Side-chain replacements in a nanobody directed at a helix-turn-helix protein

The target is a helix-turn-helix domain-containing protein from Bacteroidota, possibly represented here by a single domain. The site considered spans helices, strands and loops.

Target sequence: MANKIDFGSSVFNELLERLAEDERLLLTHMGLVAALLYYHHNDREKKGYFRGSRSKLMRISRIKSIATYHKCLSDLVSYGYVEYQPSWHPSLGSRFRLAPLS

Starting nanobody (VHH) sequence: QVQLQESGGGLVQPGGSLRLSCIASGRISGIDLMGWFRQVPGKERTFVSGIIVETGLTYYVNSVKGRFTISRDRAKNTVYLQMNSLKPEDTAVYYCAAMDEDRGKVYWGQGTQVTVSS

All structures and binding effects described here are computed, not measured. Numbering is sequential along each chain and follows no antibody scheme. Each design is made from, and compared with, the parent sequence, meaning the best binder so far.

Design 1. For Ile28Thr/Leu33Asp/Lys105Ala, the predicted outcome is a loss of affinity. Two hydrophobic CDR1 side chains become polar, and CDR3 loses a positive charge. Neither this design nor the starting nanobody can be placed reliably on the target, so contacts cannot explain the result.

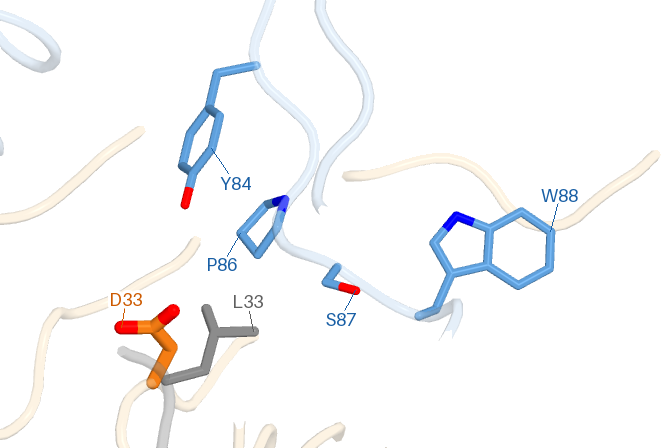
Leu33Asp near target Tyr84, Pro86, Ser87 and Trp88, with the old side chain gray, the new one orange and target residues blue, as in all close-ups. Here and below, any dashes link polar atoms that lie close in one sampled model; only those that persist from model to model count as bonds in the text.

Design 2. In this model, Met34Val/Glu54Ala/Met99Leu appears to leave the nanobody far better at binding. A defined pose emerges: Ala54 in CDR2 rests against target His70, Leu99 in CDR3 meets target Trp88, and Val34 in CDR1 grazes that tryptophan. Compact nonpolar side chains plausibly suit these aromatic surfaces, although no single replacement can be credited. All three are carried forward.

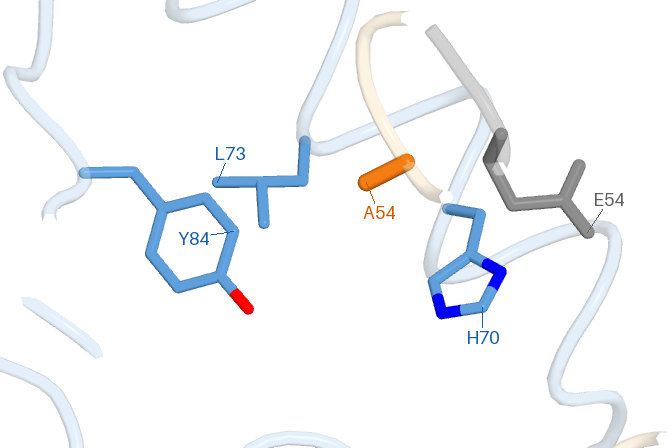
Glu54Ala near target His70, Leu73 and Tyr84, with the two binders superimposed.

Design 3. Given Leu33Asp, the design is expected to fall far short of the parent sequence in binding. Leu33 in CDR1 lies against target Pro86 and Trp88. Aspartate keeps the Trp88 contact and hydrogen-bonds to target Tyr84, but gives up Pro86. Further hydrogen bonds from binder Ala54 and Glu101 apparently cannot offset placing a charge on this nonpolar patch.

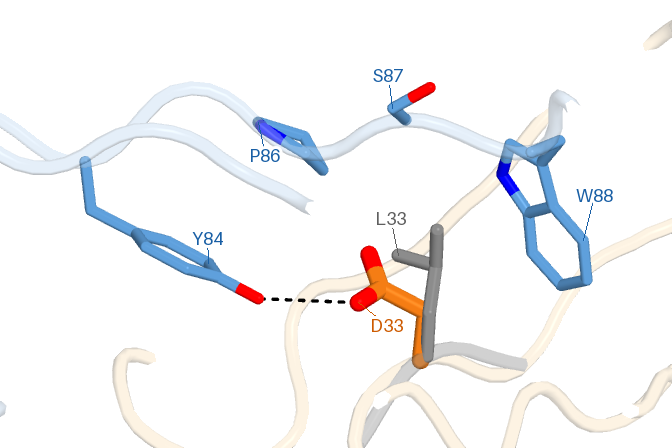
Leu33Asp beside target Tyr84, Pro86, Ser87 and Trp88.

Design 4. The Asp102Leu form is predicted to grip the target much less tightly. Asp102 in CDR3 forms a salt bridge with target Arg54 and hydrogen-bonds to the Ser55 side chain and the backbone of both residues. Leucine merely touches Ser55, so the missing polar network is the likely cause.

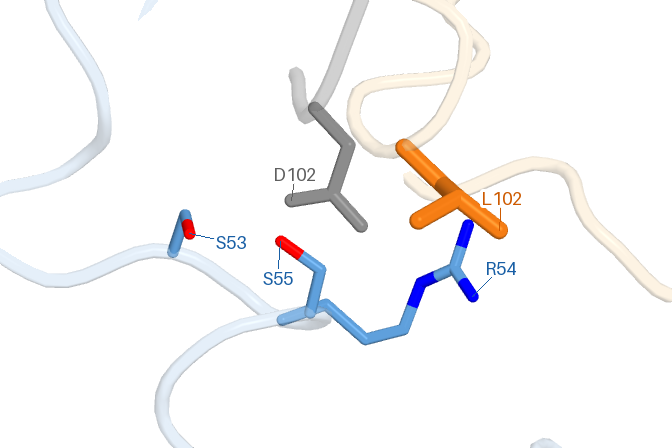
Asp102Leu beside target Ser53, Arg54 and Ser55.

Design 5. The model estimates that Ile31Val/Asp32His/Gly104Arg greatly diminishes binding. In the parent sequence, Asp32 in CDR1 pairs with target Arg54, while Ile31 and Gly104 only brush the target. Removing the acid may be costly, but the design has no reliable pose in which to check this.

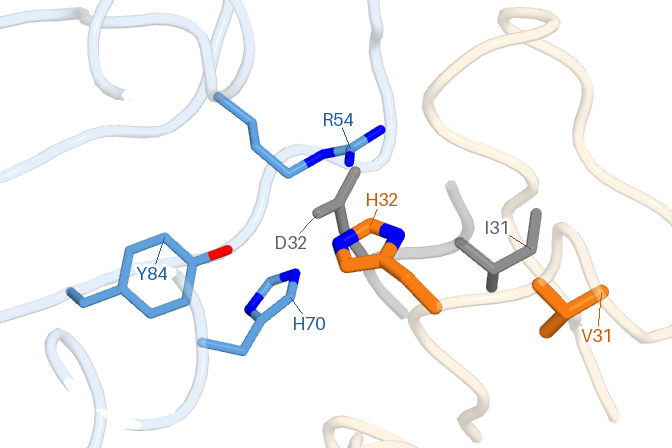
Asp32His and Ile31Val near target Arg54, His70 and Tyr84.

Design 6. Put simply, Asp32Leu/Leu99Phe/Asp102Glu makes the modelled binder stick much less tightly. Both acids that pair with target Arg54 are altered, one removed and one lengthened, and a bulkier ring replaces the leucine against target Trp88. No dependable pose remains, and any of the three could be responsible.

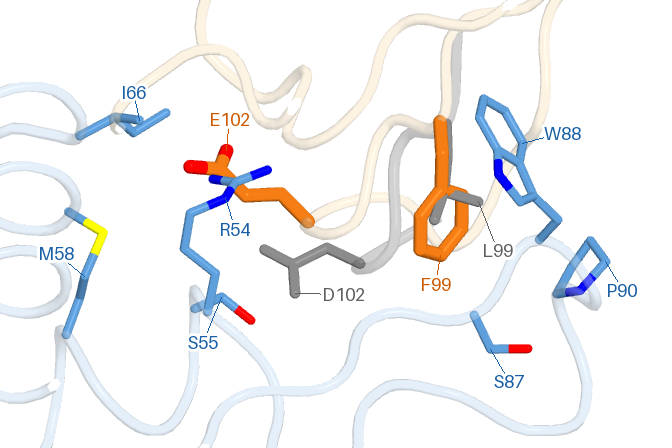
Asp102Glu and Leu99Phe overlaid on the parent pose, near target Arg54, Ser55, Trp88 and Pro90.

Design 7. For Leu33His/Ala54Ser/Gly104Lys, the prediction is a large loss of affinity. His33 retains target Pro86 and Trp88 and adds a hydrogen bond to Ser94, while Lys104 reaches target Pro90. Ser54 stays against target His70, but binder Val53 loses that contact. Added polarity at binder position 33 or 54 may outweigh the new contacts.

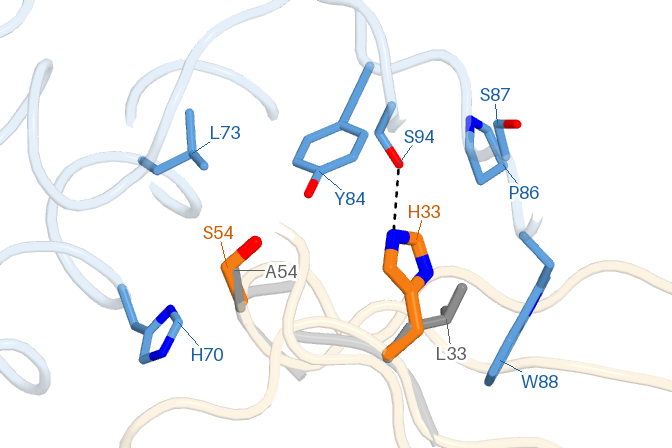
Leu33His and Ala54Ser with target His70, Pro86, Trp88 and Ser94.

Design 8. Gly104Lys alone appears, in this model, to improve binding. Where glycine in CDR3 scarcely reaches target Pro90, lysine lies against it, probably through its aliphatic stem. Binder Leu33 and Glu101 gain contacts with target Ser87 and Gly93, respectively, although Asp102 loses its hydrogen bond to the target Arg54 backbone. Lys104 joins the parent sequence.

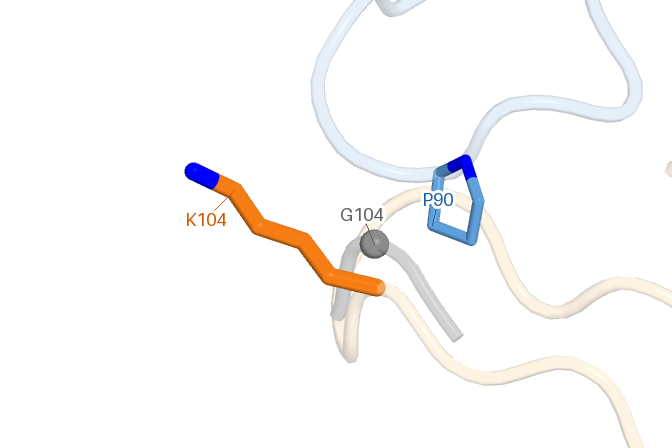
Gly104Lys beside target Pro90.

Design 9. With Ser29Asn/Ala54Gly/Asp102Arg, binding is expected to fall well below that of the parent sequence. Glycine removes the methyl group at target His70, and arginine reverses the charge that pairs with target Arg54. Repulsion is plausible, but the pose is uncertain and the effects cannot be separated.

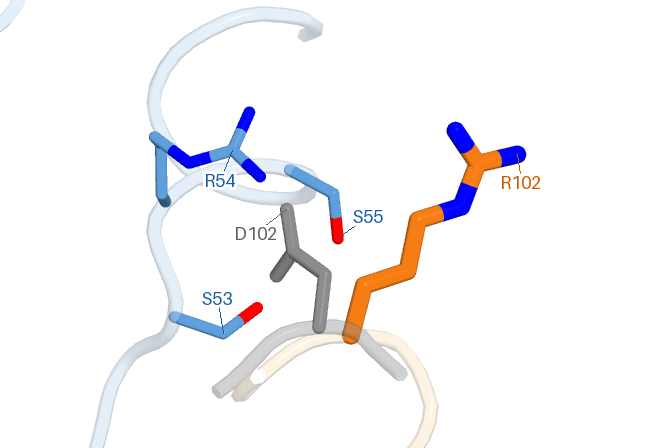
Asp102Arg near target Ser53, Arg54 and Ser55.

Design 10. The Leu33Asp/Val34Met/Lys104Gly form has a far weaker predicted grip. It cannot be placed reliably on the target. The result agrees with earlier single replacements, which favor leucine against target Pro86 and Trp88 and lysine against Pro90; the effect of restoring Met34 is unresolved.

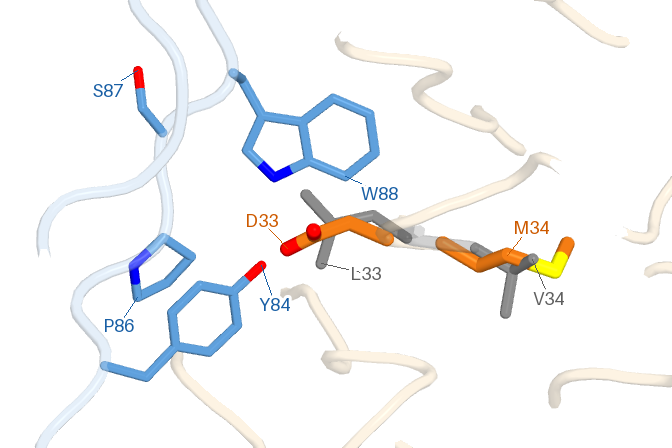
Leu33Asp and Val34Met near target Tyr84, Pro86, Ser87 and Trp88.

Design 11. By the model's estimate, Ile52Ala/Ala54Ser/Ala97Tyr sharply reduces binding. Shortening Ile52 in CDR2 leaves only glancing contact with target Tyr84 and Pro86, while Ser54 remains on target His70. In CDR3, Tyr97 trades alanine's packing against target Trp88 for a hydrogen bond to its backbone. Reduced nonpolar contact may contribute.

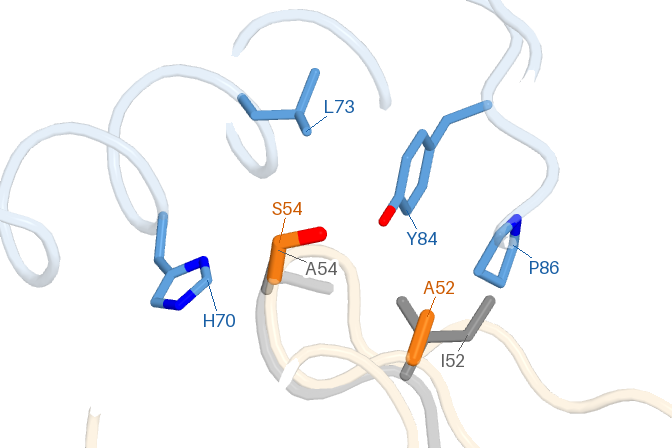
Ala54Ser and Ile52Ala with target His70, Leu73, Tyr84 and Pro86.

Design 12. Leu33Met/Ile52Val/Val106Thr makes the binder stick far less tightly in the model. Met33 loses target Ser87, whereas Val52 keeps target Tyr84 and Pro86. Val106 in CDR3 contacts target Trp88 and Pro90, but the similarly sized, more polar threonine only skims Trp88. Even conservative replacements, taken together, seem to spoil the fit to this loop.

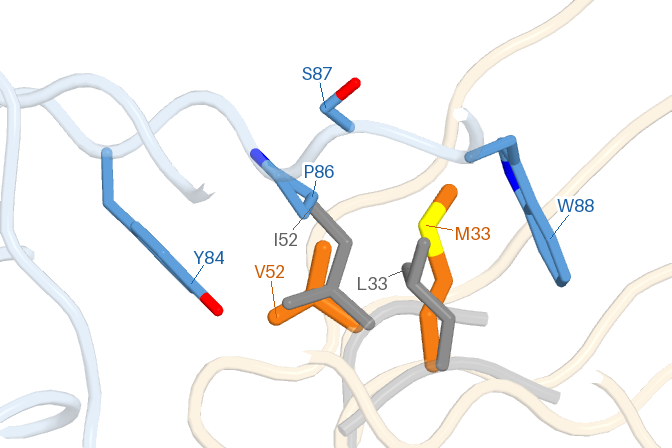
Leu33Met and Ile52Val beside target Tyr84, Pro86, Ser87 and Trp88.

Design 13. For Leu33Asp, now in the presence of Lys104, the predicted outcome is a large loss of affinity. Of target Pro86, Ser87 and Trp88, aspartate retains only the last, and binder Leu99 and Val106 both lose target Pro90. Leu33 may thus help seat CDR3 on the loop as well.

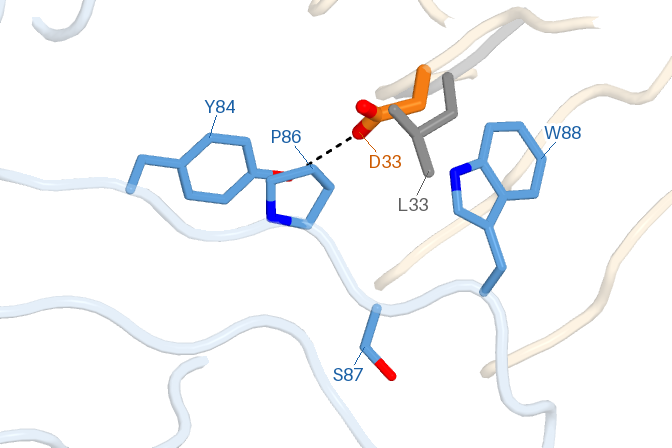
Leu33Asp with target Tyr84, Pro86, Ser87 and Trp88.

Design 14. In this model, Ile28Thr/Tyr59Arg/Ala98Phe appears to make the nanobody a better binder. Position 28 in CDR1 has no persistent target contact before or after, and position 98 in CDR3 still only grazes target Trp88. Arg59 in CDR2 gives up tyrosine's hydrogen bond to Trp88 without finding a stable partner. The contacts do not explain the gain. All three replacements enter the parent sequence.

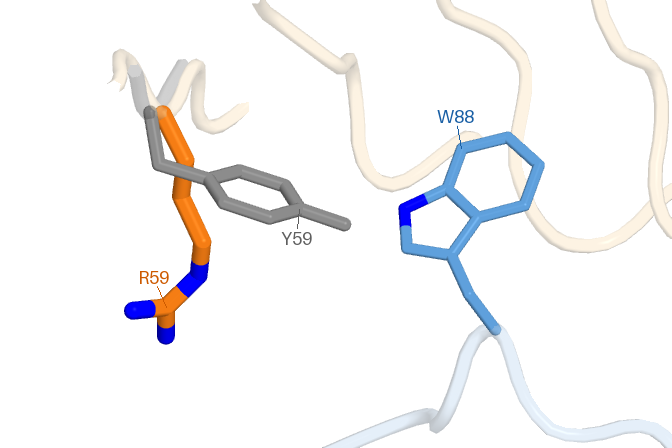
Tyr59Arg near target Trp88.

Design 15. Given Ala97Met, the design is expected to bind far more weakly than the parent sequence. Alanine sits against target Trp88, whereas the larger methionine hardly contacts it. Binder Leu99 also loses Trp88, and Asp102 loses its salt bridge to target Arg54, suggesting that extra bulk here unsettles CDR3.

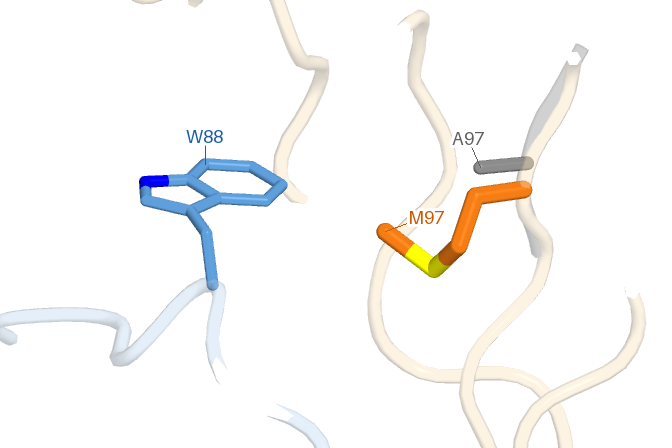
Ala97Met beside target Trp88.

Design 16. The Gly30Leu/Thr55Glu/Leu99Thr form is computed to hold the target much less tightly. The hydrogen bond from the Gly30 backbone to target Arg54 disappears, and binder residue 55 moves from target Ser74 and Val77 to Tyr84. Thr99 hydrogen-bonds to the target Pro90 backbone but leaves Trp88. The whole pose shifts, and no one replacement can be blamed.

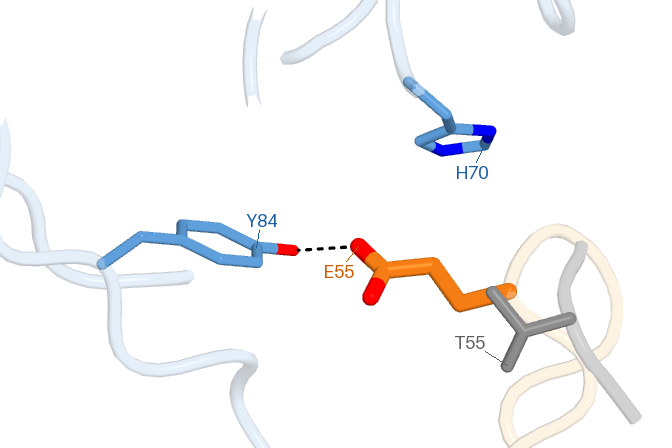
Thr55Glu near target His70 and Tyr84, with the two binders superimposed.

Design 17. The model estimates that Asp102Ile diminishes binding. Isoleucine still lies against target Arg54 and Ser55 but forms neither the salt bridge nor the hydrogen bonds. As with leucine in design 4, nonpolar contact seems a poor substitute for the carboxylate.

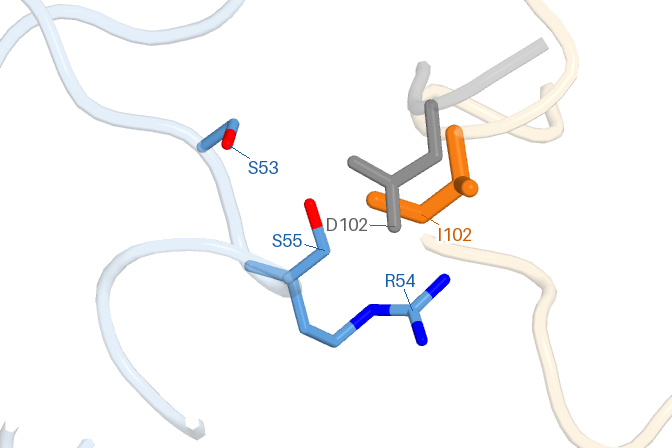
Asp102Ile beside target Ser53, Arg54 and Ser55.

Design 18. Put simply, Ala54Ser is predicted to make the binder stick much less tightly. Serine still meets target His70, but the pose changes: binder Asp32 loses its salt bridge to target Arg54, and Leu33 leaves target Pro86 and Ser87. The added hydroxyl appears poorly accommodated and may also have contributed in designs 7 and 11.

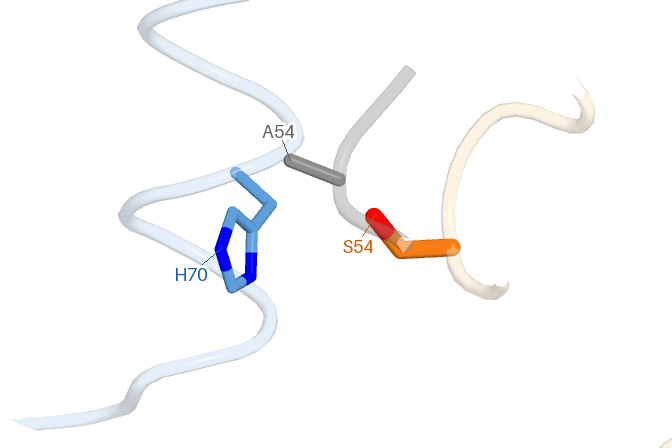
Ala54Ser beside target His70, with the two binders superimposed.

The best design overall is design 14, which differs from the start by Ile28Thr/Met34Val/Glu54Ala/Tyr59Arg/Ala98Phe/Met99Leu/Gly104Lys. Its interface is modelled with confidence, and its predicted binding is far better than that of the starting nanobody.

Final sequence: QVQLQESGGGLVQPGGSLRLSCIASGRTSGIDLVGWFRQVPGKERTFVSGIIVATGLTRYVNSVKGRFTISRDRAKNTVYLQMNSLKPEDTAVYYCAFLDEDRKKVYWGQGTQVTVSS

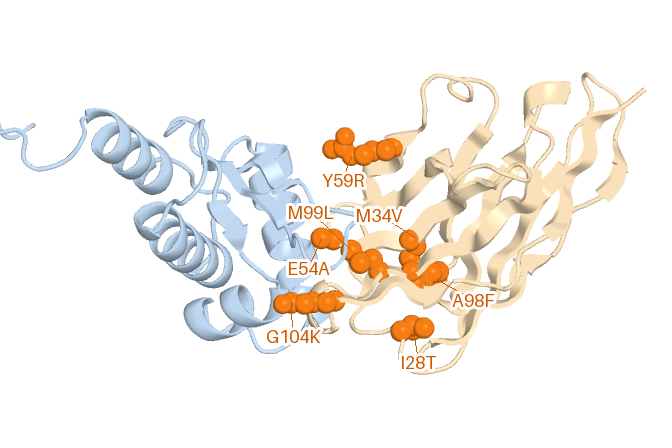
The final complex, with the target pale blue, the binder pale orange and side chains that differ from the start shown as orange spheres.

The predictions favor a close, largely nonpolar fit around target Pro86, Trp88 and Pro90, supplied by binder Leu33, Ile52, Ala97, Leu99 and Val106 together with framework Phe37 and Phe47. Single replacements support leucine over aspartate at 33, a small side chain at 97 and the reach of lysine at 104. Along the target helix bearing His70, Ser74 and Val77, the favored arrangement is a small, nonpolar Ala54 flanked by Val53 and Thr55.

At target Arg54 and Ser55, the predictions favor acidic and hydrogen-bonding partners, most clearly binder Asp102, accompanied by Asp32 and the Gly30 backbone; Glu101 adds hydrogen bonds to target Ser94. They disfavor negative charge at binder position 33, a hydroxyl at 54, bulk at 97 and a hydrophobic side chain at 102.